Substitutions in a minibinder designed against a viral dUTP diphosphatase

The target was a dUTP diphosphatase from an unclassified virus, possibly a single domain of the protein.

Target sequence: MSQFETVKFKKLHDDAIIPARATEQSAGYDLYALQDTVVTGGEGSVIVPTGIAVQLLKGTYGRIAMRSGLSVKEHLAVSAGVIDLDYENKPLGVVTFCTKNGHSYLIKKGEKFAQLVPERVCYAKAEEVTEMIPRYGEHAGYGSTGKA

Starting binder sequence: MSSTITVQDSGDRRLAVYFRGGRVRAVASSDEDERDRVKLYLVAENGQTREVATVSVSFDDVTDDELRALLEEAVDADER

Computed backbone of the complex, before any changes:
Amino acid sequence: MSQFETVKFKKLHDDAIIPARATEQSAGYDLYALQDTVVTGGEGSVIVPTGIAVQLLKGTYGRIAMRSGLSVKEHLAVSAGVIDLDYENKPLGVVTFCTKNGHSYLIKKGEKFAQLVPERVCYAKAEEVTEMIPRYGEHAGYGSTGKA
Amino acid sequence: MSSTITVQDSGDRRLAVYFRGGRVRAVASSDEDERDRVKLYLVAENGQTREVATVSVSFDDVTDDELRALLEEAVDADER
């Protein structure tokens, strides 16, 4: 019997919409705005609430990305956007800004405006060293061959 | 204190954006499928909006001055 872990989403508000992939092969889960939010260039970032919490798979973190259409047509972008694995039972907010000064976009309640992409991440411990010992040498670049 | 209005297309919506005191204070919106109505929103410093009125006017026919007056009254009413 195989075990299949799933990414879990919980509604924290009645009006929240559970994220979903548009297709099986979509990288991200669509994030929906919990309430109407205006994003205006030149006025800094705003947090667009989603009203949901997520439980990601071990060995992953969540990266929040803007939908390409909103990025191209409405100049929206996400800042920050790293959802740690241990960020549990807390609402996901999308830190959003507009890169075009004087431009505004109204993100409507219930609109798909961003996406959550689970990504594998290395949790290796950090170690300070005084020397870096090369592994790949000067042959890794030019000449297309490594050392023999 | 000076105020300005800009009118723009934003996705499938038209927006009139009312600035006062150096920031967005209110917007008027008309969706492509609801062209005979204009919704008025107040805008908080964090960008959150609150719908405060719906006016039965065509966004395509209303002038910028009329939009400014509607938005200005919405802001003034909220501040009273």

All structures and binding outcomes described here were computed, not measured.

The first variant carried L15F, in the binder's second strand, where leucine packed against target Y105 and L106. The binder was predicted to be far looser than the starting design. No reliable bound arrangement emerged, which suggested that the ring was too bulky for this position.

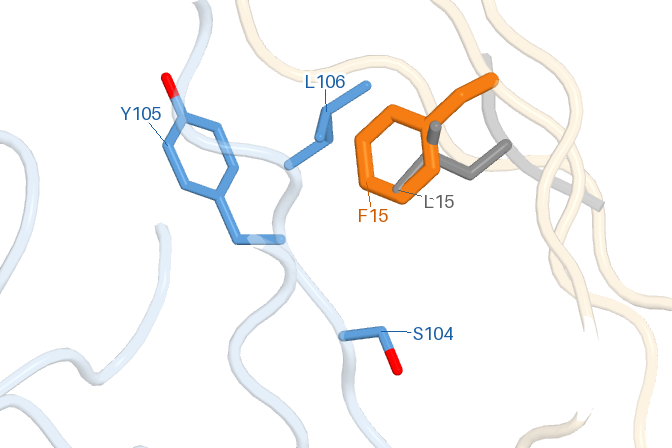
L15F beside target S104, Y105 and L106, with the old side chain in gray, the new one in orange and target residues in blue. The close-ups each come from a single predicted structure, whose polar contacts are dashed; the text counts only contacts that most of the models share.

R13E changed a binder loop arginine that hydrogen-bonded to target Y105, lay against K108 and formed a salt bridge with E111. According to the prediction, it made the binder worse at holding the target. The binder could not be placed with confidence, but reversing the charge may have turned attraction to target E111 into repulsion.

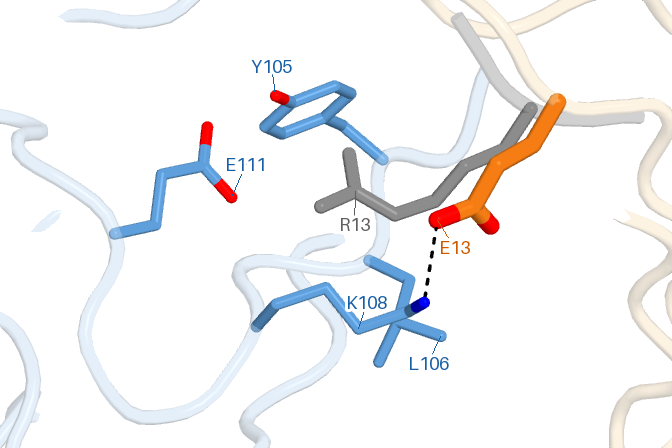
R13E with target Y105, L106, K108 and E111.

V43F and Q48G were made together. Binder V43, in the fourth strand, rested on target V38, while Q48, in the fifth, hydrogen-bonded to target Q35 and the backbone of I47. With this pair, recognition of the target was expected to deteriorate. The modelled complex was uncertain, and crowding by phenylalanine could not be separated from the loss of glutamine's bonds.

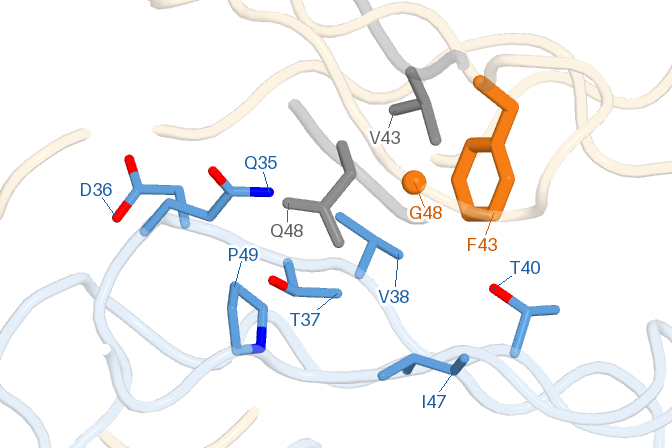
V43F and Q48G with target Q35, V38 and I47.

G47K added a long, charged side chain in the binder's fifth strand, where glycine made a backbone-to-backbone hydrogen bond with target V38. Next to the best design so far, the variant was predicted to bind far worse. It had no dependable docked position, possibly because lysine obstructed the close approach of the two backbones.

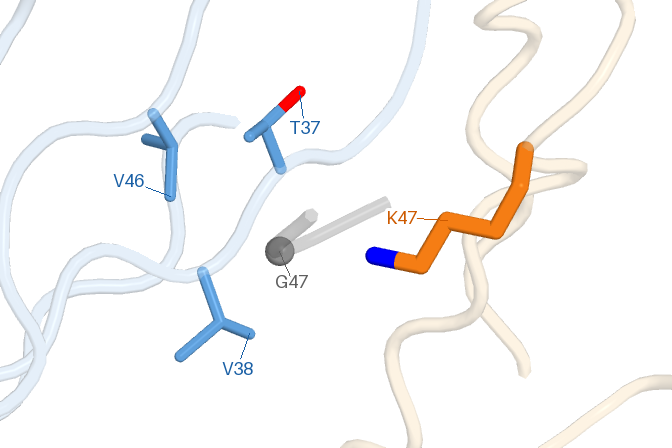
G47K laid onto the earlier design's pose, near target T37, V38 and V46.

S10L replaced a binder loop serine that hydrogen-bonded to target E74 and touched Y105. The computed result was a much looser binder, with no well-defined binding mode. A larger, hydrophobic side chain may have fitted poorly beside the target's glutamate.

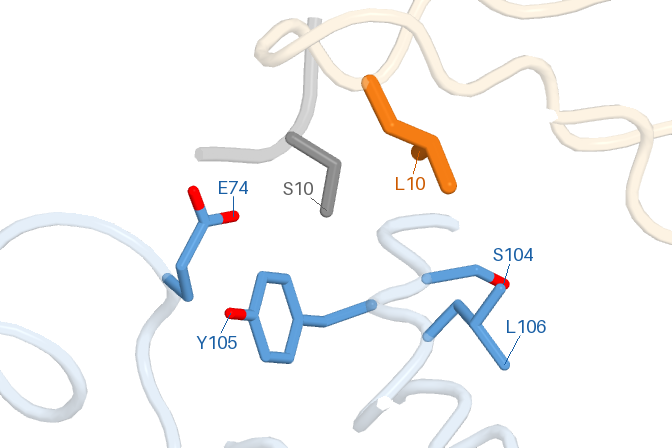
S10L with target E74 and Y105.

G47T put a smaller, uncharged side chain in place of the binder glycine that paired with target V38. The prediction had this variant holding the target far less well, again without a trustworthy complex. The similar results for threonine and lysine suggested a need for glycine's small size or backbone flexibility.

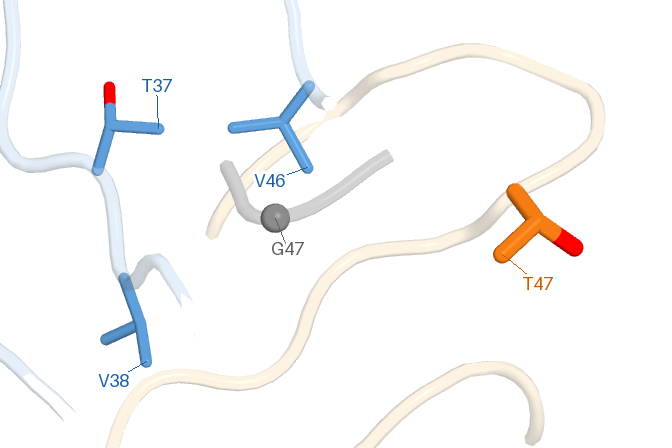
G47T laid onto the earlier design's pose, near target T37, V38 and V46.

F19N exchanged a phenylalanine in the binder's second strand, packed against target T40, for a small polar residue. Recognition was predicted to improve greatly, and the variant became the best design so far. N19 only grazed target E43. Binder L15 moved from target Y105 and L106 to S104, and binder S10 lost touch with Y105. Removing the ring may have let the binder settle differently, although the contacts alone did not explain so large a gain.

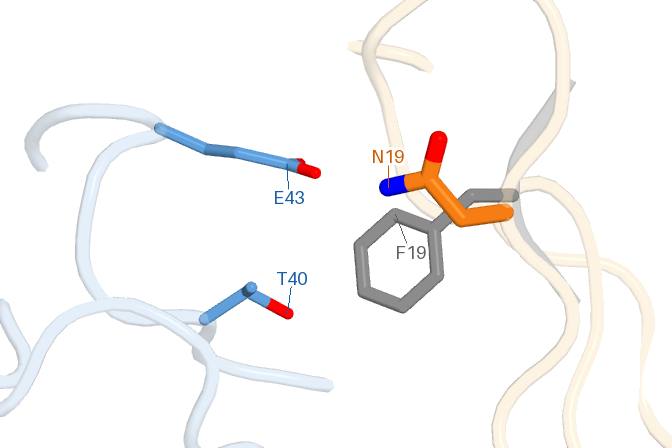
F19N with target T40 and E43.

On that background, Q8Y altered a glutamine in the binder's first strand that hydrogen-bonded to the backbone of target S104. Compared with the best design so far, the variant bound worse in the model. Tyrosine kept the bond, but binder G47, L15 and Q48 lost their contacts with target V38, S104 and Q35, respectively. Binder Y41 gained a hydrogen bond to target D36, while binder E51 came near that same negative charge. The ring may have shifted the binder enough to disturb distant contacts.

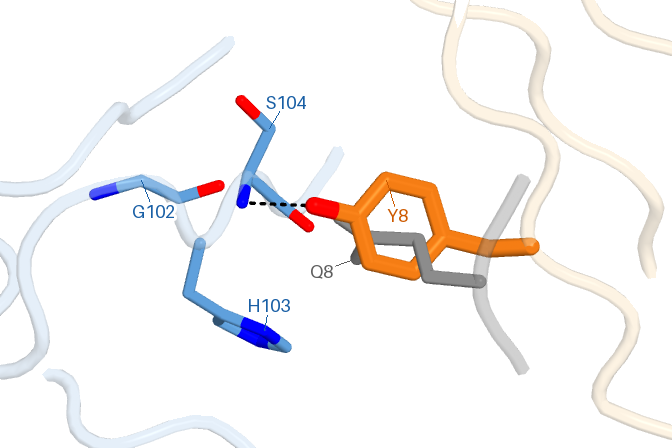
Q8Y with target G102, H103 and S104.

T49A shortened a residue in the binder's fifth strand. Threonine had paired with the backbone of target D36, packed on D36, T37 and V38, and hydrogen-bonded to the V38 backbone. The binder was predicted to be tighter, and the substitution was kept alongside F19N. Alanine retained only the pairing and packing with target D36. A smaller side chain may have let the strands sit together more comfortably.

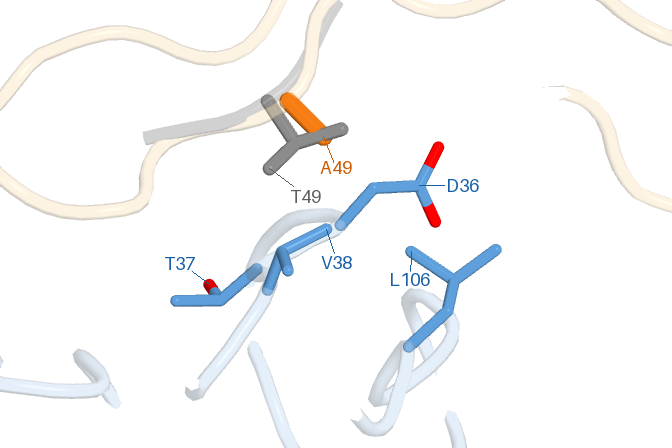
T49A with target D36, T37 and V38.

Q8H and A49N were combined next, changing the binder's contacts with target S104 and D36, respectively. By the prediction, they left the binder much worse at holding the target. H8 reproduced glutamine's contacts, whereas N49 packed on target D36, T37 and V38 but lost the backbone bond to D36. Disrupted strand pairing was a plausible cause, though neither substitution was tested alone.

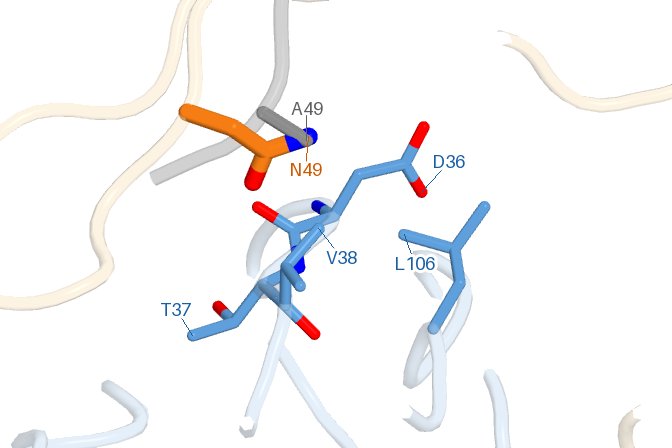
A49N with target D36, T37 and V38.

Another variant paired I5Y with R13Q. Binder I5, in the first strand, had no persistent target contact, while R13 bonded to target Y105 and E111 but lay near the like-charged K108. Recognition was expected to improve, and both substitutions were carried forward. Y5 made no lasting contact either. Q13 packed on target Y105 and L106 and hydrogen-bonded to the L106 backbone. Binder Q8 also reached target H103, and binder D12 formed a salt bridge with target K73, albeit close to the negative E74. Unlike arginine or glutamate, neutral glutamine would be repelled by neither K108 nor E111, but a contribution from Y5 could not be excluded.

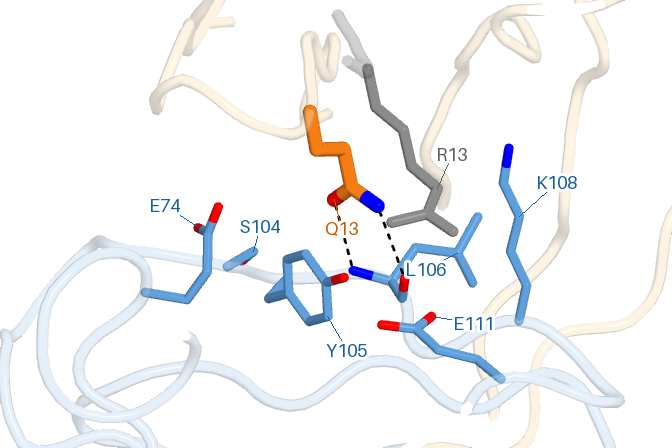
R13Q with target Y105, L106, K108 and E111.

L15F was then retested, with the binder leucine now resting on target S104. Next to the best design so far, the variant was predicted to bind far worse. F15 touched target S104 and Y105, but binder Q13 lost Y105 and binder D12 moved away from K73 and E74. The ring appeared to gain its contact by displacing the neighbouring loop.

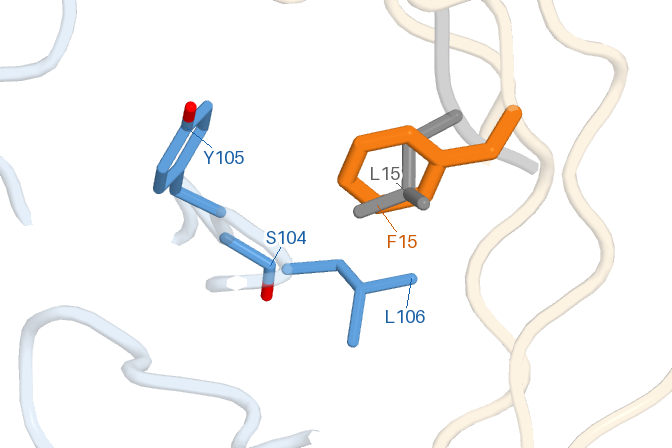
L15F with target S104, Y105 and L106.

S10G and Q48E changed the binder serine bonded to target E74 and the glutamine lying against target Q35. The modelled binder was about on par with the best design so far, and the pair was not adopted. G10 had no stable contact, E48 still packed on target Q35, and binder D12 was no longer close to target E74. Serine's bond thus seemed dispensable, unless relief of that repulsion or the new glutamate compensated for it.

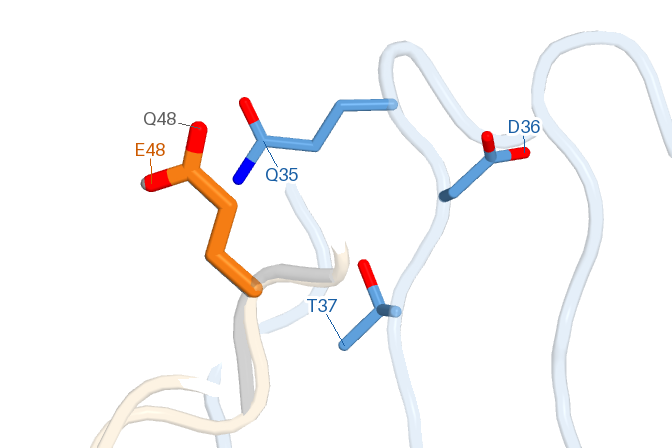
Q48E with target Q35, D36 and T37.

Q8R was combined with V24A. Binder Q8 packed on target H103 and S104 and bonded to the S104 backbone, while V24, in the third strand, packed on target T40 and E43 and bonded to E43 through its own backbone. According to the prediction, the pair weakened the binder's hold. R8 kept target H103 and gained a salt bridge with E74 but gave up S104. A24 kept only its backbone bond. Either loss could have outweighed the new salt bridge.

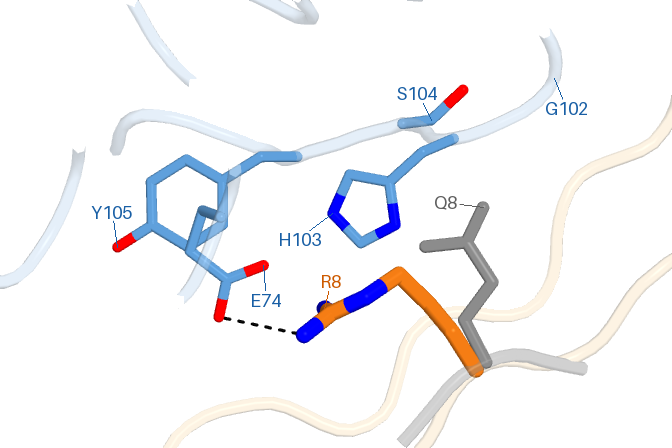
Q8R with target E74, H103 and S104.

V27I slightly enlarged a residue in the binder's third strand that packed on target V38. Recognition was expected to remain essentially unaltered, and valine was retained. Isoleucine touched target L106 as well as V38, and binder D12 moved away from target E74. This hydrophobic patch apparently had room for the extra methyl group but gained little from it.

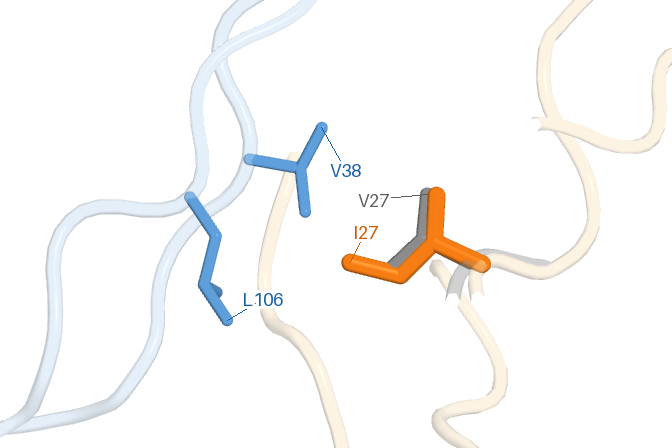
V27I with target V38 and L106.

L15E and D31E changed the binder leucine on target S104 and a loop aspartate that formed a salt bridge with target K108. Relative to the best design so far, predicted binding was far worse. E31 kept the salt bridge and added packing on K108. E15 moved to target L106 and bonded to its backbone, while binder Q13 lost its packing on L106 and binder D12 left K73 and E74. The loop disturbance resembled that seen with L15F, which pointed to position 15 without isolating it.

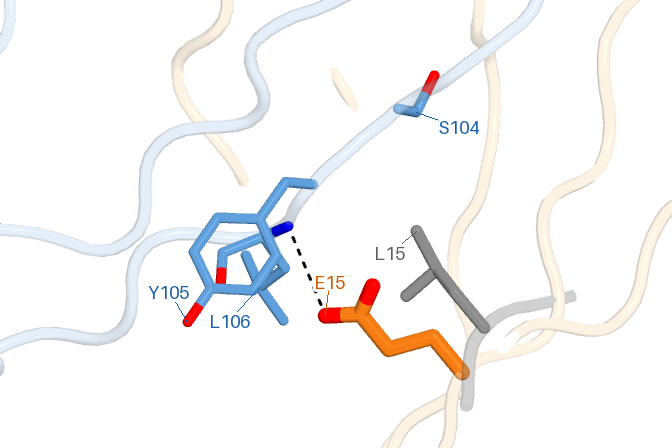
L15E with target S104, Y105 and L106.

The best design overall carried I5Y, R13Q, F19N and T49A. It was predicted to bind far better than the starting design, with a confidently modelled interface.

Final binder sequence: MSSTYTVQDSGDQRLAVYNRGGRVRAVASSDEDERDRVKLYLVAENGQAREVATVSVSFDDVTDDELRALLEEAVDADER

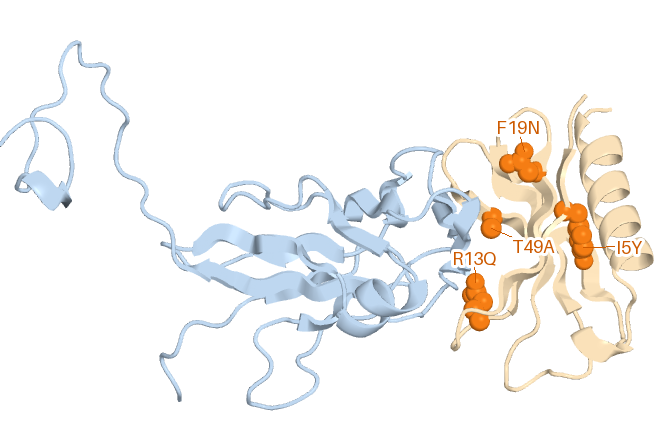
The whole final complex, with the target in pale blue, the binder in pale orange and side chains that differ from the start as orange spheres.

The predictions favored a binder that paired its backbone with target D36 and V38, using glycine at binder position 47 and alanine at 49. Binder V27 and V43 covered target V38, with isoleucine tolerated at 27, and binder Y41 lay on target D36 and L106. Along target H103 to L106, the preferred binder residues were glutamine at 8, leucine at 15 and glutamine at 13, the last tested only together with Y5. Binder D12 and D31 supplied negative partners for target K73 and K108. Near target T40 and E43, binder V24 provided packing, and asparagine at 19 was strongly preferred to phenylalanine.

The predictions argued against aromatic rings at binder positions 8 and 15, leucine at 10, glutamate at 13 and either tested side chain at 47. Overall, they favored compact side chains that preserved the backbone hydrogen bonds over larger ones that merely added contacts.